# Reshaping a nanobody loop against a bacterial methyltransferase

The surface this nanobody covers is an exposed strand edge, flanked by helices and loops bearing arginines and hydrophobic side chains. It belongs to a putative bacterial tRNA (cytidine(34)-2'-O)-methyltransferase. All structures and binding outcomes here are computed, and none has been measured.

Target sequence: MKAHIITSPTLHLVLDRPCIAGNIAAIVRLSVATQCAVHVCGPLIFDKADRTKWRAGLDYFFGARLHFHQSLERCLALLGQEPWLLEVGSERRPWDVSLVRSSVVVLGPETGSIKSNIIEHYRDRMISLPQIGPVRSLNLAQCAAIVSFEAIRQQLKNDA

Starting nanobody: QVQLQESGGGLVQAGGSLRLSCAASGNISRFKYIGWYRQAPGKERELVASIINRDSIEYADSVKGRFTISRDNAKNTVYLQMNSLKPEDTAVYYCAADRGIPGILITYDGGEVEYWGQGTQVTVSS

Predicted complex (target, then binder):
Amino acid sequence: MKAHIITSPTLHLVLDRPCIAGNIAAIVRLSVATQCAVHVCGPLIFDKADRTKWRAGLDYFFGARLHFHQSLERCLALLGQEPWLLEVGSERRPWDVSLVRSSVVVLGPETGSIKSNIIEHYRDRMISLPQIGPVRSLNLAQCAAIVSFEAIRQQLKNDA
Amino acid sequence: QVQLQESGGGLVQAGGSLRLSCAASGNISRFKYIGWYRQAPGKERELVASIINRDSIEYADSVKGRFTISRDNAKNTVYLQMNSLKPEDTAVYYCAADRGIPGILITYDGGEVEYWGQGTQVTVSS
């Protein structure tokens, strides 16, 4: 039987060293609903109690596409296309850029930022969510949801 | 729970050979991923060799042609044959395995793995 390998996901969501297991599980759930591929890039540092729990929480998300990579650099090399980096500090918003099918969006760890060498290399590809107040961070899974649905909005509009 | 136990490490001269074994307490034919990793002092753990989906074998570029991963399902054992050893191969070597998650397409290029052994030291002297 030839599988139905999804070769053109809505987005490739690339998580750079995510450190909260519940956020990964939420993003995997989101990816089933949005037809995204999820890439988890190490090295990973989880609380020991969380490692077993987050895998158990994935049992009912049939259809998810989950990819484990040794590092962000390795992941981006395998994907072979220029990523968008979702970070703070850019004037460019997700709705200012083209998020066509299979676009790559990198999200940094909850307690830091995308690796500095990657930010330096792709500085012209940084996008940011607007912040009204002094608090700069939304939850990682919330950020993934926002960018995924903006991509869907663009992609549905283009298909119409 | 599945336990993995490495053996076969030790001290060897450059150019020599070692064979590492990883004994599993569970049925290794059920793992979708089996790999050997190594970690030198002060460095990140790195993937050395892996068997993915039973048949797909991959090696790090630094060990291609010198190392061979294999498994014996009847003995619940995974092997790493290491030939033409170099001082830079000195590290603690870990066996790792992952059963996968039903209904989820998982691919592995290193990264997060479900079960790990405790490691065996390999030291290559010049």

Numbering is sequential along each chain, not an antibody scheme. The nanobody's third binding loop, CDR3, pairs its backbone with the target between G63 and Q70. Every mutation lies in CDR3, and each variant is built from and compared with the reference, the best design so far.

## 1. D98L

Binder D98 forms a salt bridge with target R55. What does D98L do to binding?

Predicted binding is reduced, and no reliable pose emerges. Leucine cannot pair with arginine's charge, which probably explains the loss.

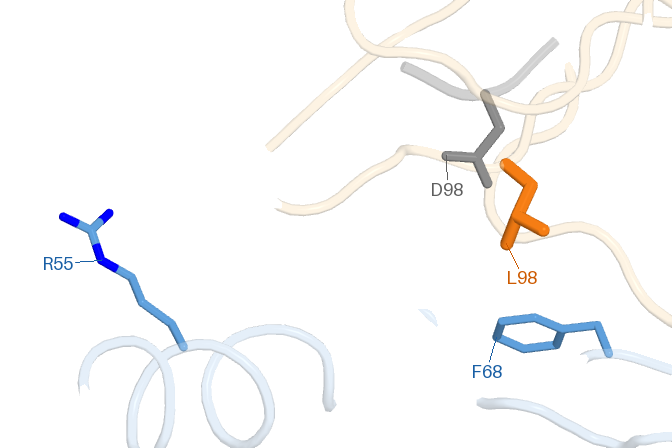
D98L near target R55 and F68, with the old side chain gray, the new one orange and target residues blue. The close-ups each come from a single predicted structure, whose polar contacts are dashed; only those that persist from model to model count as bonds in the text.

## 2. I104A

Binder I104 rests against target L58 and A64. Does binding rise after I104A?

No, the prediction stays about flat, and the reference stands. Alanine keeps only the A64 contact, and binder E112 loses touch with target F68. Bulk at 104 appears dispensable.

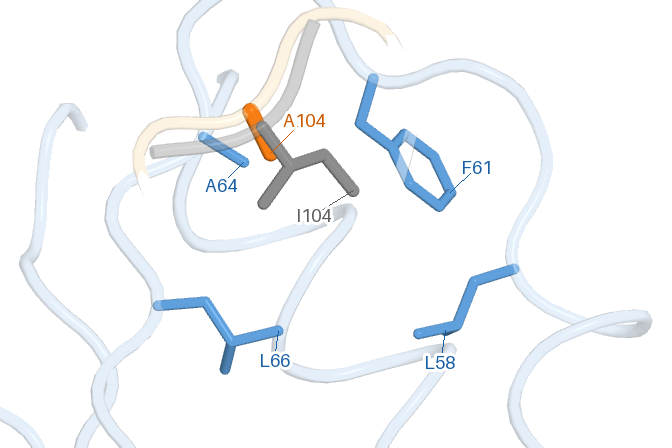
I104A beside target L58, F61, A64 and L66.

## 3. Y108K and E114D

Binder Y108 lies against target F68, and binder E114 against target R55. With Y108K and E114D, is binding increased, decreased or unchanged?

Predicted binding is greatly decreased, with no dependable pose. Replacing a ring with a charge beside phenylalanine may be costly, but the shortened acid could also contribute.

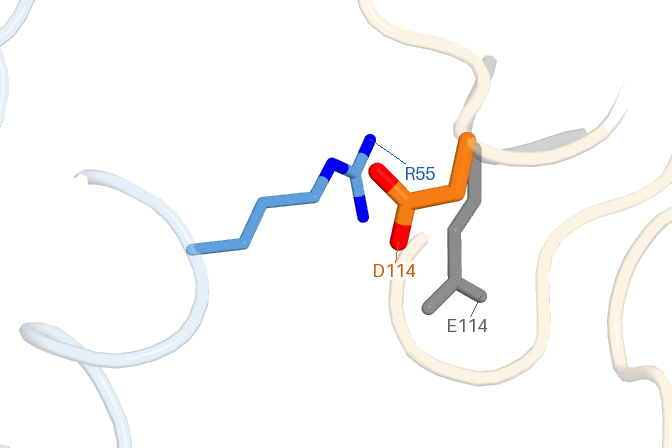
E114D near target R55, laid onto the reference pose.

## 4. G103D

Binder G103 makes a backbone hydrogen bond with target G63. Keep or toss G103D?

Toss it, as modelled binding worsens. The pose becomes uncertain, perhaps because this stretch needs glycine's flexibility or because nearby target D59 repels the acid.

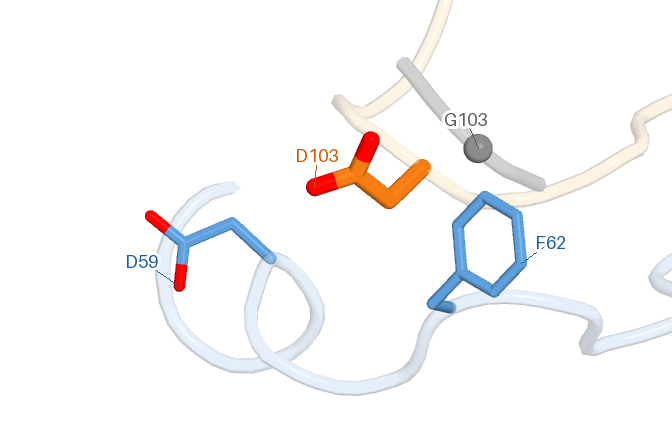
G103D beside target D59 and F62.

## 5. Y108G and D109L

Binder Y108 touches target F68. Binder D109 pairs with the backbone of target F68 and Q70, touches L78 and forms a salt bridge with R74. How do Y108G and D109L affect binding?

Expected binding drops sharply, and the nanobody cannot be placed reliably. A ring and a charge disappear together, so either loss could be responsible.

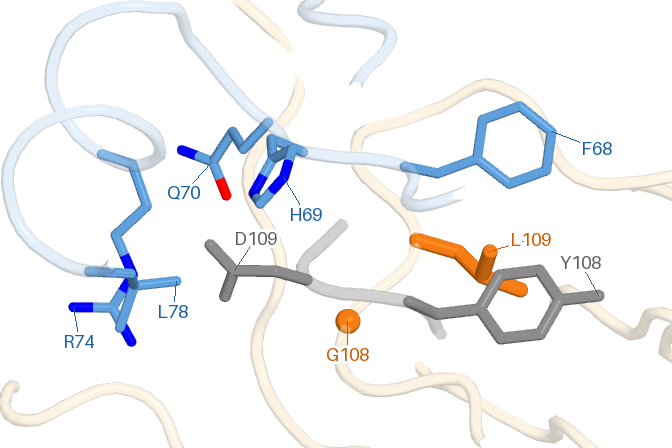
Y108G and D109L laid onto the reference pose, near target F68, R74 and L78.

## 6. G110T

Binder G110 only grazes target F68, H69 and Q70. Does G110T raise binding?

No, predicted binding falls, with no convincing pose. Such faint contacts do not explain this, though a branched side chain may hinder a turn that glycine allows.

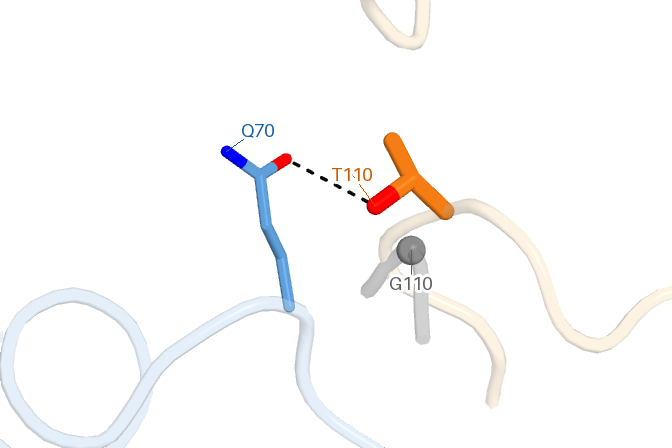
G110T beside target Q70.

## 7. D109N

In the reference, still the starting design, D109 pairs its charge with target R74 and leans on L78. Does D109N increase binding, decrease it or leave it unchanged?

It increases computed binding and becomes the reference. Asparagine keeps the backbone pairing but gives up the salt bridge and L78 contact. It hydrogen-bonds to target H69 and R74, including the R74 backbone, and rests against H69. A neutral amide, able to donate and accept hydrogen bonds, may suit this site better than an acid.

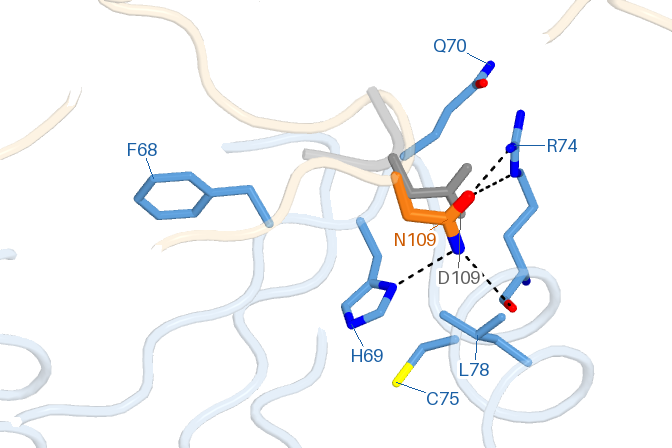
D109N among target H69, Q70, R74 and L78.

## 8. Y108W and E112D

Binder Y108 and E112 both touch target F68, and E112 also meets target L44 and forms a salt bridge with R51. Are Y108W and E112D worth keeping?

Yes, predicted binding improves, and both join the reference. Those contacts persist and D112 now also packs against target R51, although binder N109 loses its bond to the target R74 backbone. A broader ring or a shorter, less mobile acid could help, but neither is tested alone.

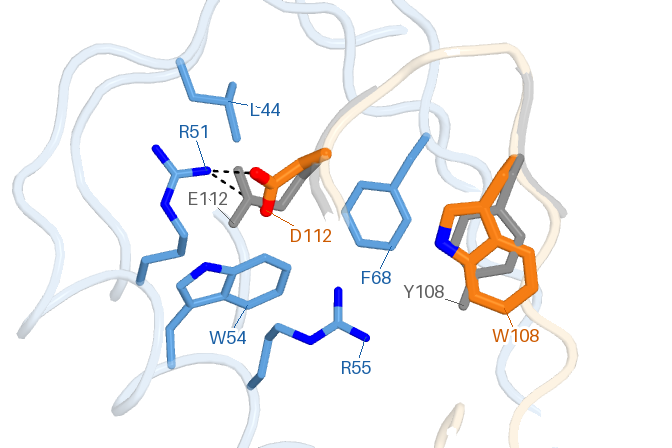
Y108W and E112D near target L44, R51, W54 and F68.

## 9. G111K and D112Q

Binder G111 bonds backbone to backbone with target F68, while binder D112 touches target L44 and F68 and pairs with R51. What do G111K and D112Q mean for binding?

Modelled binding is much weaker, and no trustworthy pose remains. Removing an acid and adding lysine near arginines is plausibly unfavorable, and losing glycine may strain the loop.

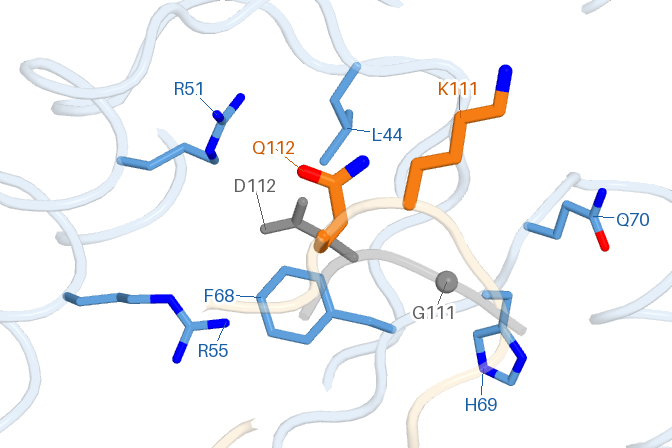
G111K and D112Q near target L44, R51, R55 and F68.

## 10. N109S

The side chain of binder N109 hydrogen-bonds to target H69 and R74. Does binding rise with N109S?

No, it is predicted to stay about level, so N109 remains. Serine retains only the backbone bonds to target F68 and Q70. Asparagine's earlier gain may therefore owe more to removing the charge than to adding hydrogen bonds.

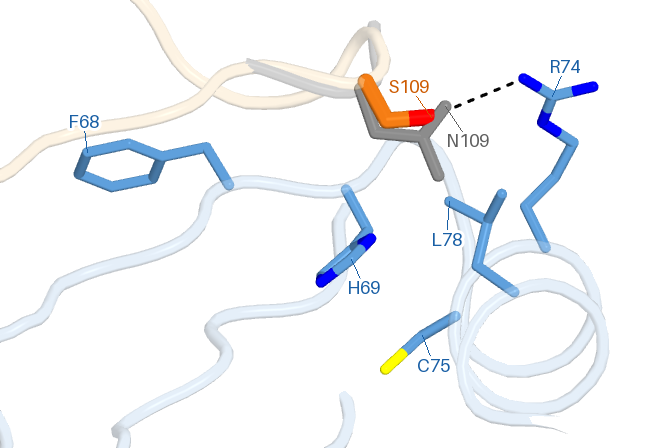
N109S beside target F68, H69 and R74.

## 11. I106D

Binder I106 sits against target F68. Is binding higher, lower or the same after I106D?

It is predicted to be far lower, and the binding geometry is unresolved. Aspartate probably pays heavily for shedding water against a hydrophobic ring.

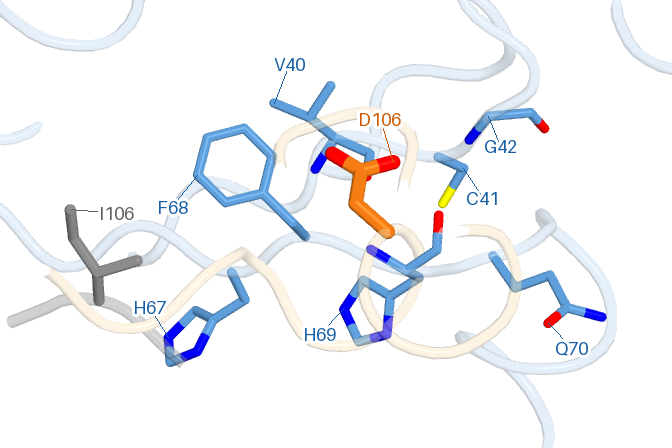
I106D laid onto the reference pose, near target H67, F68 and H69.

## 12. V113A

Binder V113 has no consistent contact with the target. Should V113A be kept or tossed?

Keep it, since computed binding improves greatly, making this the reference. The A113 backbone hydrogen-bonds to target R51. A smaller side chain may let the loop settle, though that bond hardly explains so large a gain.

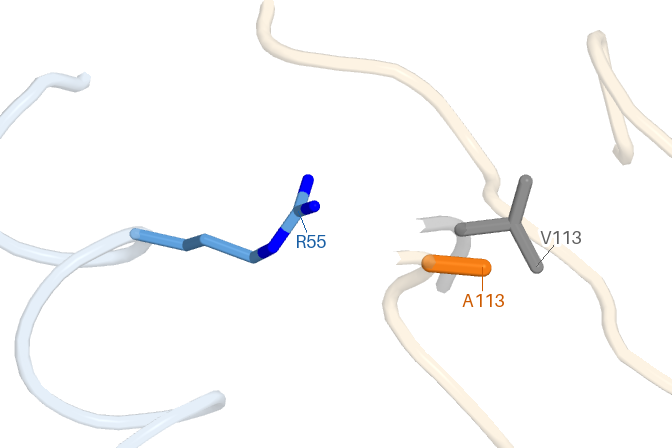
V113A near target R55.

## 13. I101V and I104V

Binder I101 now touches target R55 and L58, and binder I104 touches target L58, F61 and A64. What happens to binding with I101V and I104V?

Predicted binding is enhanced, and both mutations enter the reference. V101 retains target L58, and V104 retains target A64. The reduced contacts do not explain the gain, and neither mutation can be credited alone.

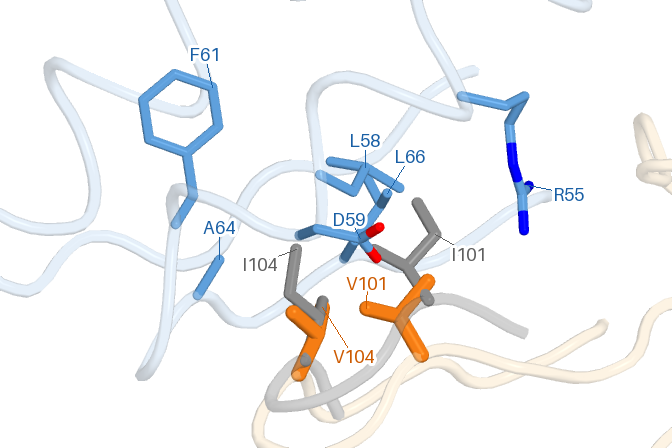
I101V and I104V near target R55, L58, F61 and A64.

## 14. W108F and N109E

Binder W108 rests on target F68. Binder N109 pairs with the backbone of target F68 and Q70 and bonds to H69 and R74. Do W108F and N109E strengthen binding?

No, expected binding falls steeply. F108 still touches target F68, and E109 forms a salt bridge with target R74. However, binder residues 109 and L47 lose their bonds to target Q70, and packing lapses between binder T107 and target H67. The framework makes new contacts with target H4 and Q70, suggesting a shifted fit that the salt bridge cannot offset.

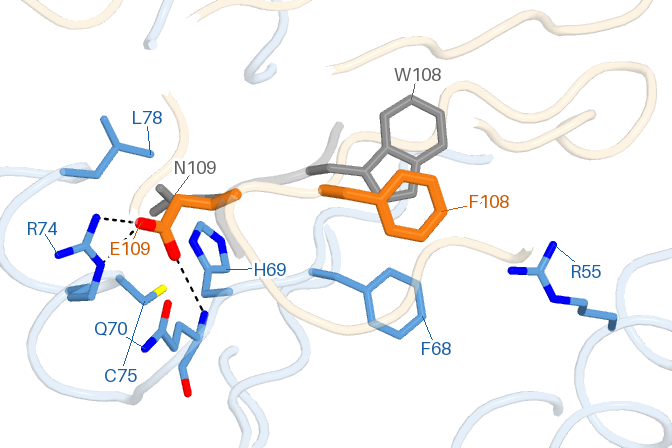
W108F and N109E near target F68, H69, Q70 and R74.

## 15. W108F and N109S

Again, binder W108 meets target F68, and binder N109 bonds to target F68, H69, Q70 and R74. Do W108F and N109S increase, decrease or preserve binding?

They greatly decrease predicted binding. Both residues still contact target F68, S109 bonds to target H69, and binder I106 gains target L66, but the same Q70 bonds and H67 packing vanish. Since serine is tolerated in variant 10, suspicion falls on the smaller ring, although the reference has changed since then.

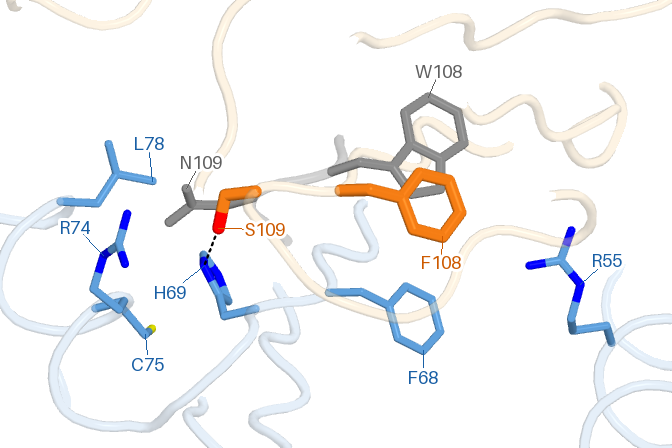
W108F and N109S near target F68, H69 and R74.

## 16. T107I and N109P

Binder T107 pairs with the backbone of target L66 and F68 and hydrogen-bonds to H67, while binder N109 continues the pairing to target Q70. Keep or toss T107I with N109P?

Toss them, as modelled binding is far worse, with no credible pose. Isoleucine lacks threonine's hydroxyl and proline lacks a backbone NH, so either could disrupt these bonds.

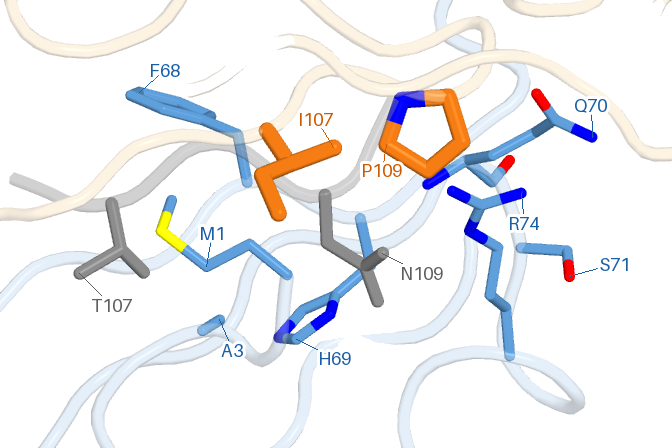
T107I and N109P laid onto the reference pose, near target F68, H69, Q70 and R74.

## What the predictions favor

The best design is variant 13, carrying I101V, I104V, Y108W, D109N, E112D and V113A. It has a confidently modelled interface and is predicted to bind far better than the start.

Final nanobody: QVQLQESGGGLVQAGGSLRLSCAASGNISRFKYIGWYRQAPGKERELVASIINRDSIEYADSVKGRFTISRDNAKNTVYLQMNSLKPEDTAVYYCAADRGVPGVLITWNGGDAEYWGQGTQVTVSS

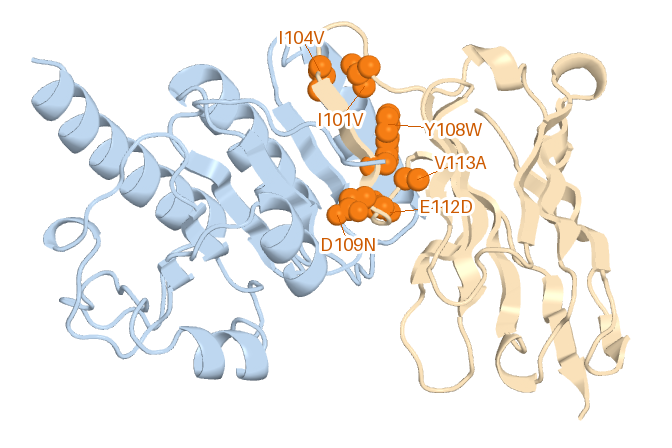
The final complex, with the target pale blue, the binder pale orange and side chains that differ from the start as orange spheres.

The predictions favor a loop that pairs with the target's strand edge through the backbone of binder positions 103, 105, 107 and 109. Around target F68, they favor hydrophobic binder I106 and a large aromatic at 108, probably tryptophan. Acids at binder 98 and 112 suit target R55 and R51, whereas 109 does best neutral and polar, despite neighboring target R74. Valines at binder 101 and 104 suffice for target L58 and A64, and alanine is preferred to valine at binder 113.

The predictions discourage an acid at binder 106, loss of the acid at 98, and the tested replacements for G103 and G110. With less certainty, because the mutations come in pairs, they also discourage a smaller or missing ring at 108, proline at 109, and a shift toward positive charge at 111 and 112.